Nanobody substitutions against a thioredoxin-like protein

The target was a thioredoxin-like fold domain-containing protein from unclassified Candidatus Peregrinibacteria.

Target sequence: MTTFEVISADCPLCRTTLKTLRSAIEKRGCGCKVVEHRCQGDECCEPAKSHDVKAVPTVIRDGKTVHVGKLTQQEAEALLPSR

Starting nanobody (VHH), numbered sequentially along the chain: QVQLVESGGGLVQAGGSLRLSCAVSGRTVGDYITGWFRQAPGKEREFVATIKAGSTSTLYADSVKGRFTISRDTAKNMVFLQMNSLKIEDTALYYCAVPKNGDYYFVIGEELYDYWGQGTQVTVSS

Computed backbone of the complex, before any changes:
Amino acid sequence: MTTFEVISADCPLCRTTLKTLRSAIEKRGCGCKVVEHRCQGDECCEPAKSHDVKAVPTVIRDGKTVHVGKLTQQEAEALLPSR
Amino acid sequence: QVQLVESGGGLVQAGGSLRLSCAVSGRTVGDYITGWFRQAPGKEREFVATIKAGSTSTLYADSVKGRFTISRDTAKNMVFLQMNSLKIEDTALYYCAVPKNGDYYFVIGEELYDYWGQGTQVTVSS
Repeated sequence: MTTFEVISADCPLCRTTLKTLRSAIEKRGCGCKVVEHRCQGDECCEPAKSHDVKAVPTVIRDGKTVHVGKLTQQEAEALLPSR
Repeated sequence: QVQLVESGGGLVQAGGSLRLSCAVSGRTVGDYITGWFRQAPGKEREFVATIKAGSTSTLYADSVKGRFTISRDTAKNMVFLQMNSLKIEDTALYYCAVPKNGDYYFVIGEELYDYWGQGTQVTVSS
């Protein structure tokens, strides 16, 4: 089972990224899990520190950073595991 | 074309203060993240502070928290770094920088910044 962790904040770019990733997962039907780690205010949250995250939003797949910044639909589909 | 010019560096005794300025042209500072970085002799360039587009939200490196304050003046199209309680280890060449686009809420990785100034030297003496 593939697990995505999204390091986010309360911002439109982060909401769009999560929506796009979840949409791609639903379309593929991969049974992938999405976990959001939302940083409060301007402080880095513990998951961001533990993953050495350099920007928000950041997408982590199975413990490895796979995308940094806003995620497009095409980029989200490319991050999913092979069928 | 985006250009950034830092100023305000100089020689200061430990415990003193300096205010750095970053004048931005070719871009409105309120619309983009602006970051400050520094590079001490023989070290890699490191993140100091960032101020986010469209907000007053800021983020600081642990080494400068409580001593440094980043701010912007959108009317003058400038970003500032107020440095208080300066230490010898703050001696470095200080750079301001902005990313090419607005795909980020905040950025601390230097590799994600595309436009850089030439830097302004801050030297802290005992």

All structures and changes in binding described here were computed, and none was measured.

1. The first round made p.Ser57Gly + p.Leu112Phe in the nanobody, and predicted binding stayed about the same. The starting design had no reliable pose to compare with. In the variant, Gly57 in CDR2 grazed target Asp42, and Phe112 in CDR3 lay against target Lys54, Ala55 and Val68. These contacts brought no clear gain, so the starting design remained the template, the best design so far and the basis for the next round.

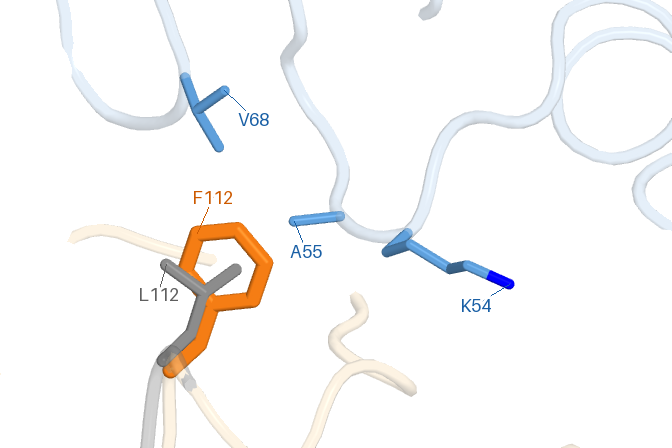
The site of p.Leu112Phe, with the old side chain gray, the new one orange, and target Lys54, Ala55 and Val68 blue. Throughout, dashed lines are the polar contacts of just the one model drawn; some don't hold up in repeat predictions, and the text doesn't count them.

2. On its own, p.Ser57Ala was predicted to be harmless but no help. Removing the hydroxyl left a small CDR2 side chain with no consistent target contact, and the substitution was not kept.

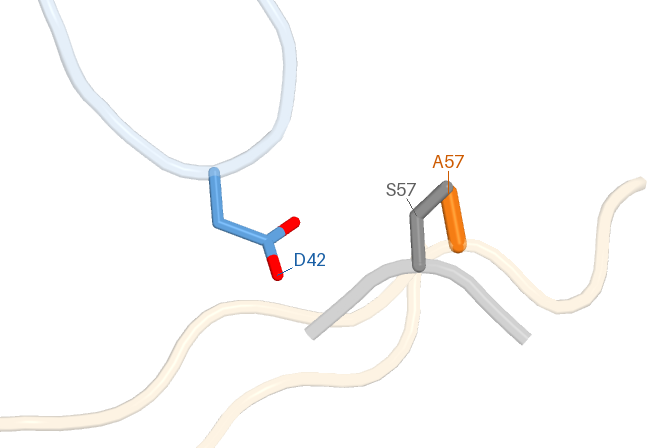
Binder p.Ser57Ala, shown with target Asp42.

3. The CDR3 pair p.Asp103Glu + p.Tyr104Trp was disfavored by the calculation. It lengthened an acidic side chain and enlarged an aromatic one. Neither template nor variant could be placed reliably on the target, so contacts offered no explanation.

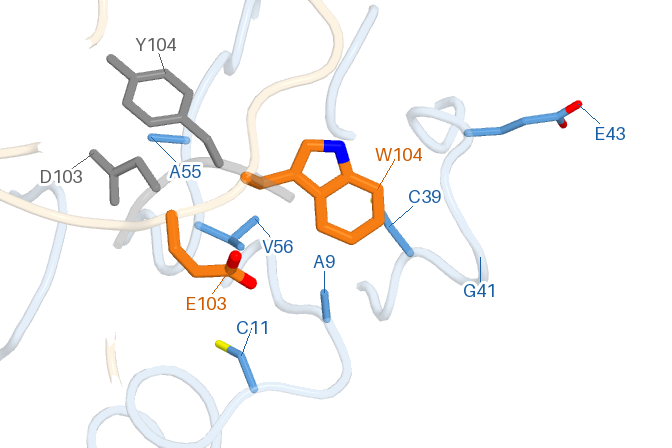
The site of p.Asp103Glu + p.Tyr104Trp, with the old binder laid onto the new pose near target Cys11, Cys39, Ala55 and Val56.

4. Predicted affinity was lower with p.Tyr105Lys. A flexible, positively charged chain replaced an aromatic ring in CDR3, but without a dependable pose before or after, the structural cause remained unknown.

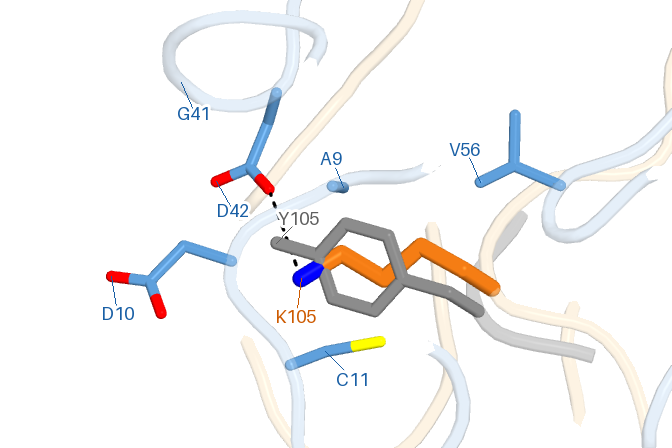
Binder p.Tyr105Lys among target residues including Ala9, Cys11 and Val56.

5. With p.Ser57Gly + p.Tyr104Phe, predicted binding was stronger, and this became the template. A pose was now defined, with Gly57 just reaching target Asp42 and Phe104 resting on target Ala55, Val68 and Gly69. That largely nonpolar patch plausibly suited a ring without a hydroxyl. Gly57 had also appeared in the neutral first round, which hinted that Phe104 mattered more, but neither substitution was tested alone.

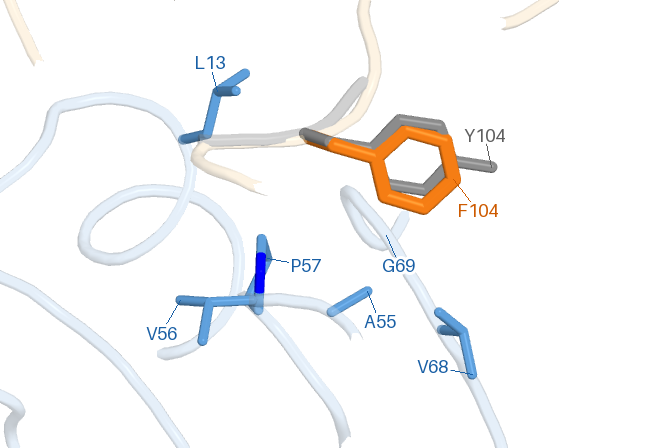
A view of p.Tyr104Phe with target Ala55, Val68, Gly69 and their neighbors.

6. Next, p.Phe106Trp in CDR3 raised predicted affinity and was carried forward. Phe106 had packed against target Val56 and shared a backbone hydrogen bond with it. Trp106 kept both interactions and also reached target Cys44, Ala48, Lys54 and Ala55, suggesting that the larger indole covered surface the phenyl ring could not. Elsewhere, binder Leu112 gained contact with target Lys54, while binder Asp62 lost its salt bridge to target Lys49 and binder Lys65 left target Glu43.

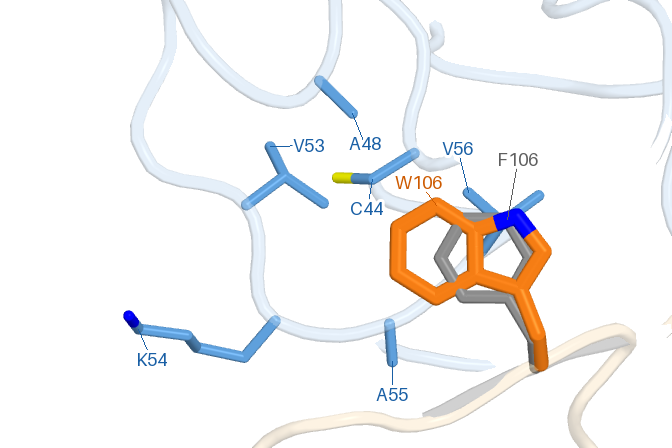
Binder p.Phe106Trp with target Cys44, Ala48 and Val53 through Val56.

7. The calculation favored p.Ile33Pro in CDR1, which joined the template. Neither side chain touched the target consistently, although binder Lys52 in CDR2 gained a hydrogen bond to the backbone of target Gly41. Proline restricts backbone motion, so it may have acted indirectly by shaping the neighboring loops.

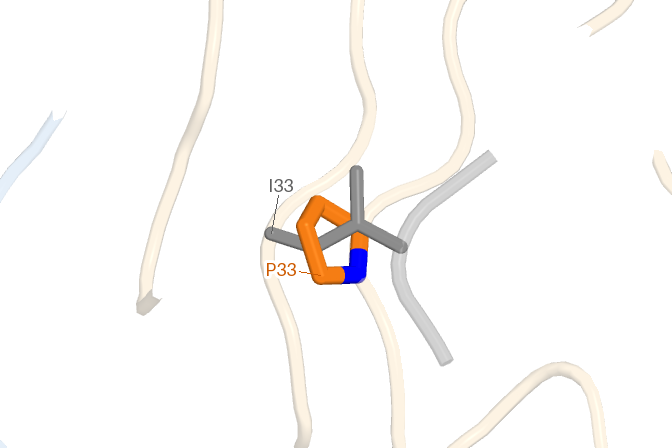
The site of p.Ile33Pro, with no target residue close enough to be drawn.

8. Combining p.Gly102Met + p.Trp106Val in CDR3 weakened predicted binding. Position 102 only brushed target Leu13 before and after. Val106 retained the hydrogen bond and packing with target Val56 but lost target Cys44, Lys54 and Ala55, and binder Leu59 also came away from Cys44. The missing indole surface was a likely cause, though this round could not separate the substitutions.

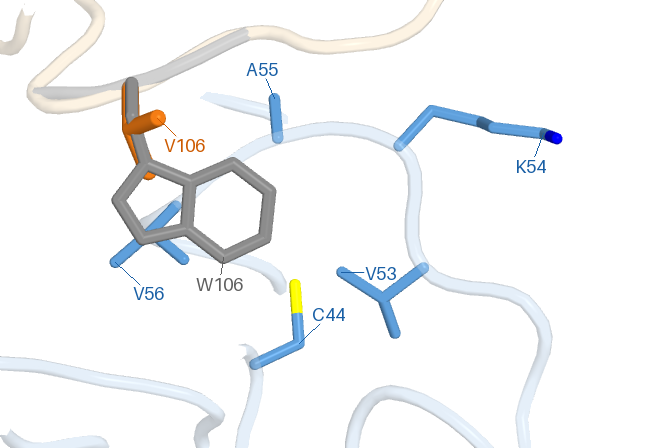
A view of p.Trp106Val beside target Cys44 and Val53 through Val56.

9. The pair p.Thr58Val + p.Trp106Tyr was predicted to be harmful. Position 58 in CDR2 made only glancing contact with target Asp42 either way. Tyr106 held on to target Val56 but no longer covered Cys44, Lys54 or Ala55, suggesting that an aromatic ring alone was insufficient. A new salt bridge between binder framework Lys65 and target Glu43 did not rescue the variant.

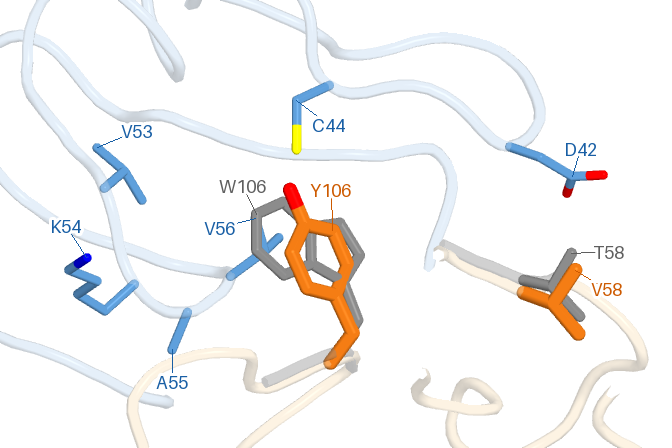
Binder p.Thr58Val + p.Trp106Tyr with target Asp42, Cys44 and Val53 through Val56.

10. Predicted affinity was far lower after p.Asp103Tyr + p.Leu112Trp. In the template, Asp103 packed against target Lys70 and formed a backbone hydrogen bond with it, while Leu112 lay on target Lys54. The variant had no reliable pose. Added bulk or the loss of a negative charge near a lysine could have contributed, but neither substitution could be singled out.

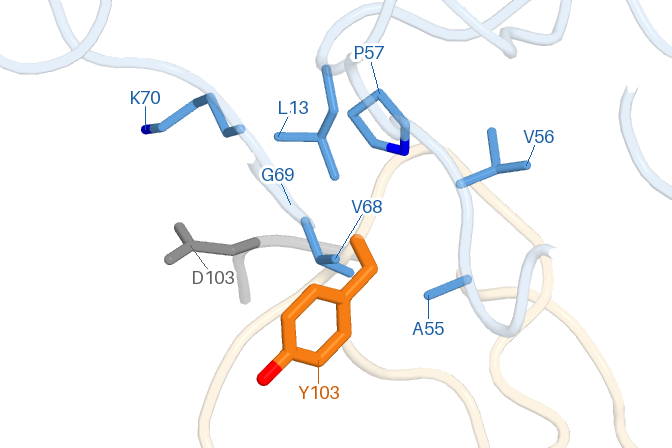
The variant with p.Asp103Tyr laid onto the earlier design's pose, near target Val68, Gly69 and Lys70.

11. Predicted binding was essentially unchanged by p.Glu111Tyr, and the template stayed as it was. Glu111 in CDR3 had only skimmed target Lys54, and Tyr111 found no lasting contact, consistent with a position at the margin of the interface.

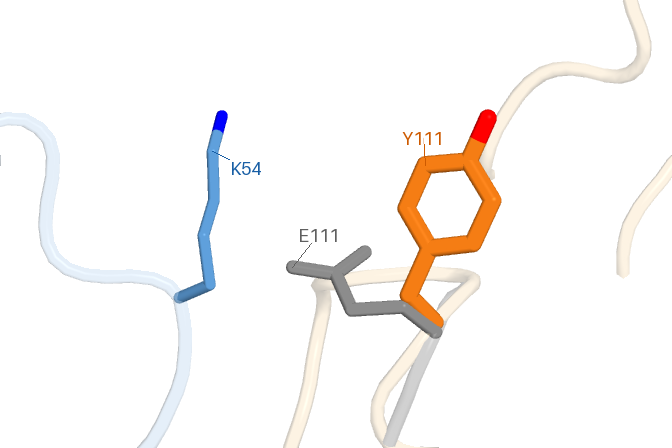
The site of p.Glu111Tyr, with target Lys54.

12. The single substitution p.Phe104Ile lowered predicted affinity. Phenylalanine had spanned target Ala55, Val68 and Gly69, whereas isoleucine reached only Val68. Binder Leu59 also lost target Cys44, although binder Lys52 gained a salt bridge to target Asp42. Hydrophobicity was apparently not enough at position 104, where the flat ring seemed to fit better than a branched chain.

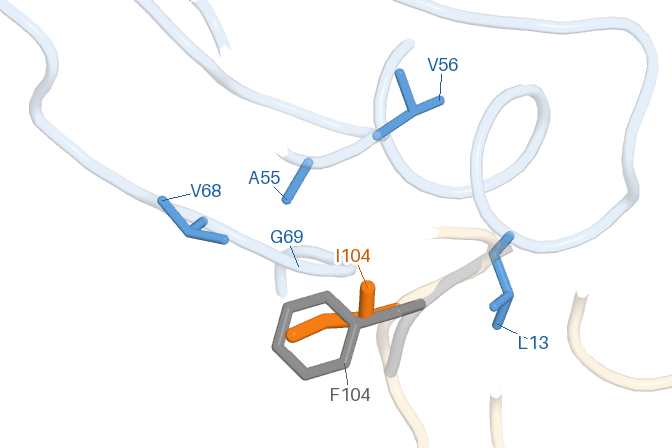
Binder p.Phe104Ile with target Leu13, Ala55, Val56, Val68 and Gly69.

13. The calculation strongly disfavored p.Val107Lys + p.Leu112Met. These CDR3 positions had rested on target Ala55 and Lys54, respectively, and the variant could no longer be placed with confidence. Putting a positive charge on a nonpolar contact next to target Lys54 was a plausible problem, but the methionine's share was unknown.

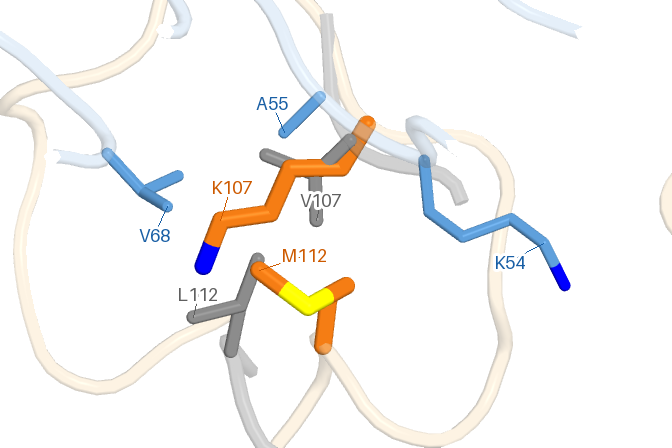
A view of p.Val107Lys + p.Leu112Met with target Lys54, Ala55 and Val68.

14. With p.Gly57Ser + p.Trp106Tyr, predicted binding was weaker. The restored serine lightly touched target Gly41 as well as Asp42. Tyr106 again kept only its interactions with target Val56, and the salt bridge from binder Lys65 to target Glu43 reappeared. Seeing the pattern of round 9 with a different partner substitution pointed toward the loss of tryptophan.

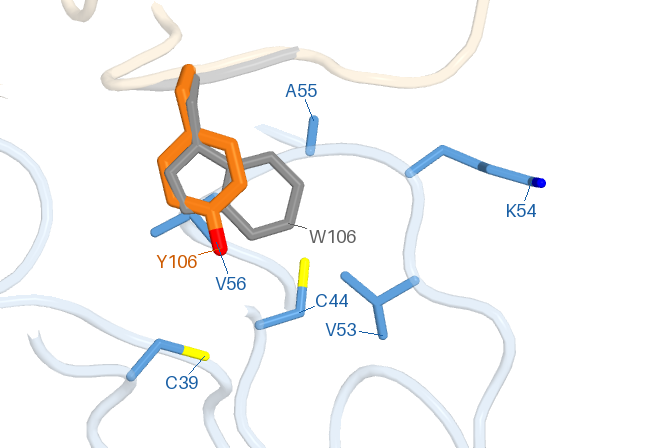
Binder p.Trp106Tyr near target Cys39, Cys44 and Val53 through Val56.

15. Introducing p.Tyr105Arg made predicted affinity much lower. Arginine preserved the backbone hydrogen bond to target Val56 and the packing on Cys11 and Val56, losing only target Ala9. That modest change hardly explained so large a drop. Since lysine had also been disfavored here, a positive charge probably suited this nonpolar surface poorly.

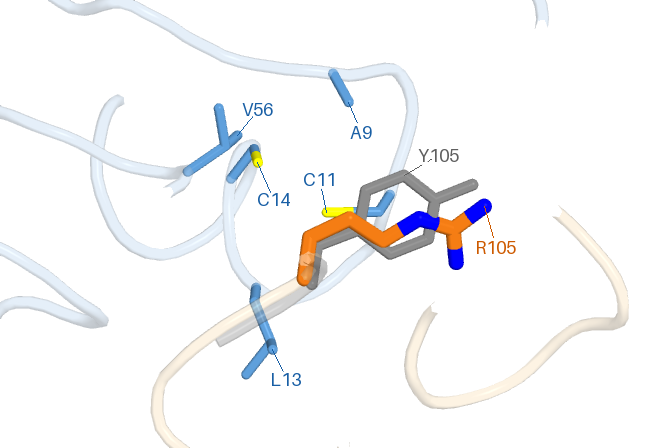
The site of p.Tyr105Arg with target Ala9, Cys11, Leu13, Cys14 and Val56.

16. The combination p.Trp106Phe + p.Leu112Trp was disfavored by the calculation. Phe106 kept target Val56 but exchanged Cys44, Lys54 and Ala55 for Cys39 and Cys45. Trp112 sat on target Ala55 and Val68 instead of Lys54, and binder Leu59 lost target Cys44. The result agreed with the preference for Trp106 in round 6, and a tryptophan at position 112 did not make up the difference.

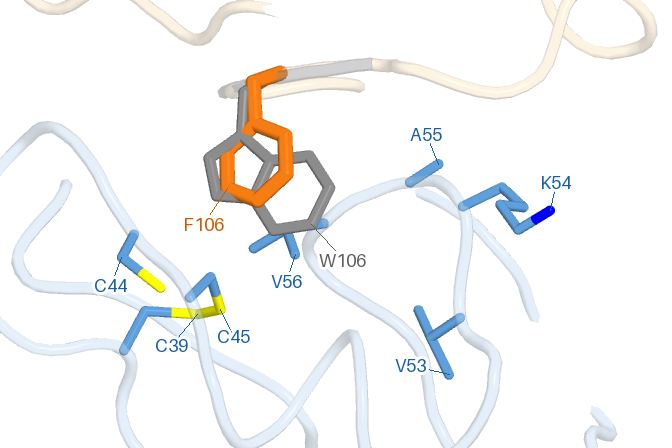
A view of p.Trp106Phe with target Cys39, Cys44, Cys45 and Val53 through Val56.

17. Much weaker binding was predicted for p.Trp106Ala + p.Gly109Asp. No dependable pose remained. Alanine removed the indole that had covered target Cys44 and Lys54 through Val56. Aspartate added a charged side chain where Gly109 in CDR3 had made a backbone hydrogen bond with target Lys54, possibly crowding that close approach. Either substitution could have been responsible.

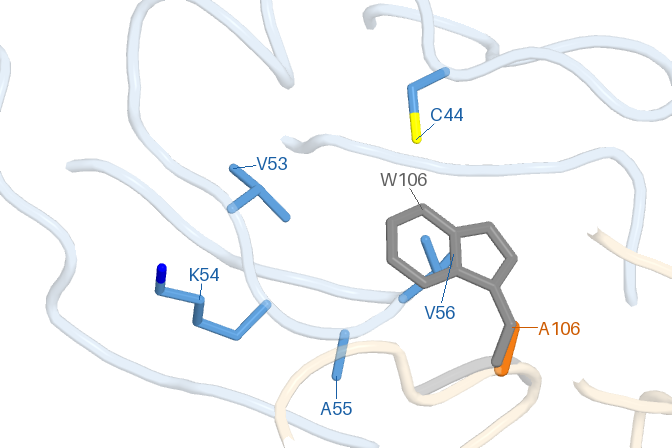
Binder p.Trp106Ala with target Cys44 and Val53 through Val56.

18. Tested alone, p.Trp106Val was predicted to be very harmful. The hydrogen bond and packing with target Val56 survived, but contact with target Cys44, Lys54 and Ala55 disappeared. This isolated the importance of the tryptophan side chain. The penalty was larger than in round 8, suggesting that Met102 had softened it there, although its faint contact did not explain how.

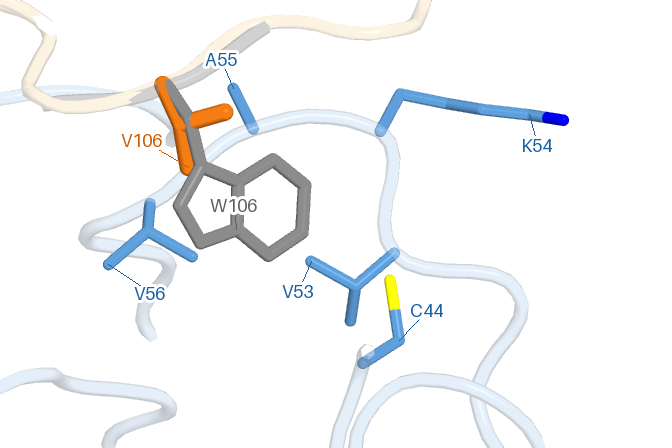
The site of p.Trp106Val, showing target Cys44 and Val53 through Val56.

19. Predicted affinity was higher with p.Gly54Phe + p.Thr56Gly + p.Asp114Ala, and all three were kept. None of the original residues had made steady target contact. The new binder Phe54 in CDR2 packed against target Pro12 and Leu13, nonpolar residues in a helix, while binder Gly56 in CDR2 and Ala114 in CDR3 had no regular partner. The added hydrophobic contact was the most visible explanation, but no variant isolated it.

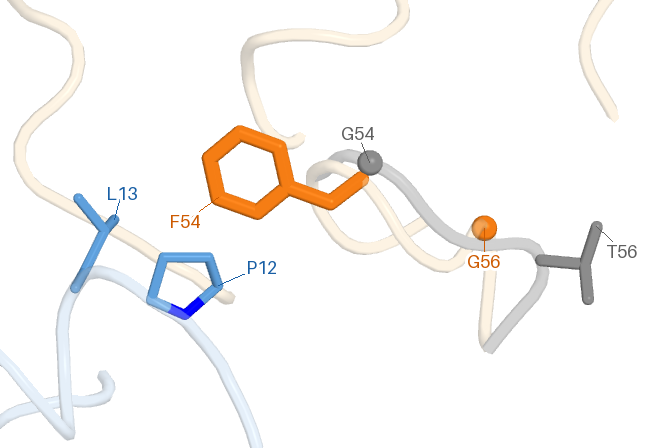
Binder p.Gly54Phe + p.Thr56Gly with target Pro12 and Leu13.

The best design was the one from round 19, carrying p.Ile33Pro + p.Gly54Phe + p.Thr56Gly + p.Ser57Gly + p.Tyr104Phe + p.Phe106Trp + p.Asp114Ala. Its predicted binding was far stronger than that of the starting nanobody, and its interface was modelled with confidence.

Final sequence: QVQLVESGGGLVQAGGSLRLSCAVSGRTVGDYPTGWFRQAPGKEREFVATIKAFSGGTLYADSVKGRFTISRDTAKNMVFLQMNSLKIEDTALYYCAVPKNGDFYWVIGEELYAYWGQGTQVTVSS

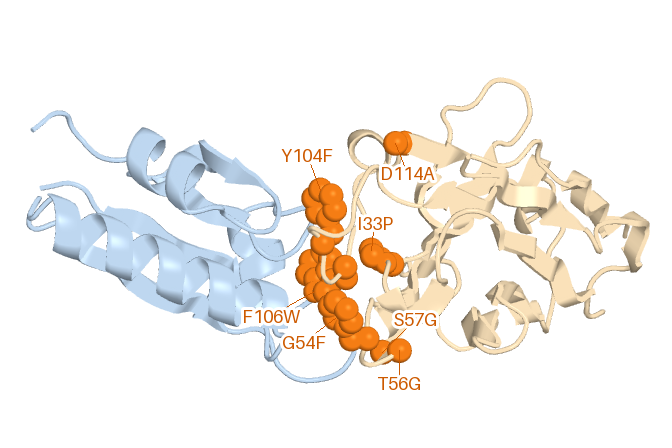
The whole final complex, with the target pale blue, the binder pale orange and side chains that differ from the start as orange spheres.

Overall, the predictions favored a CDR3 that combined backbone hydrogen bonds with nonpolar packing. In the final model, the backbone of binder Asp103 paired with target Lys70, binder Tyr105 and Trp106 with target Val56, and binder Ile108 and Gly109 with target Lys54. Side chains mattered even when such bonds survived. The clearest preference was for tryptophan at 106, which finally covered target Ala48 and Lys54 through Val56. Phenylalanine was favored at 104, over target Ala55, Val68 and Gly69, and tyrosine at 105, over target Ala9, Cys11 and Val56. The binder's aliphatic Val107, Ile108 and Leu112 completed that surface.

Outside CDR3, the favored design had proline at 33 and a supporting CDR2, with Lys52 bonded to the backbone of target Gly41, Phe54 on target Pro12 and Leu13, and Leu59 on target Glu43 and Cys44. Binder Lys65 remained close to the like charge of target Lys49, a possible liability that went untested. The predictions argued against a smaller residue at 106, isoleucine at 104 and a positive charge at 105. Less certainly, because these came in pairs, they also argued against charges at 107 or 109 and extra bulk at 103.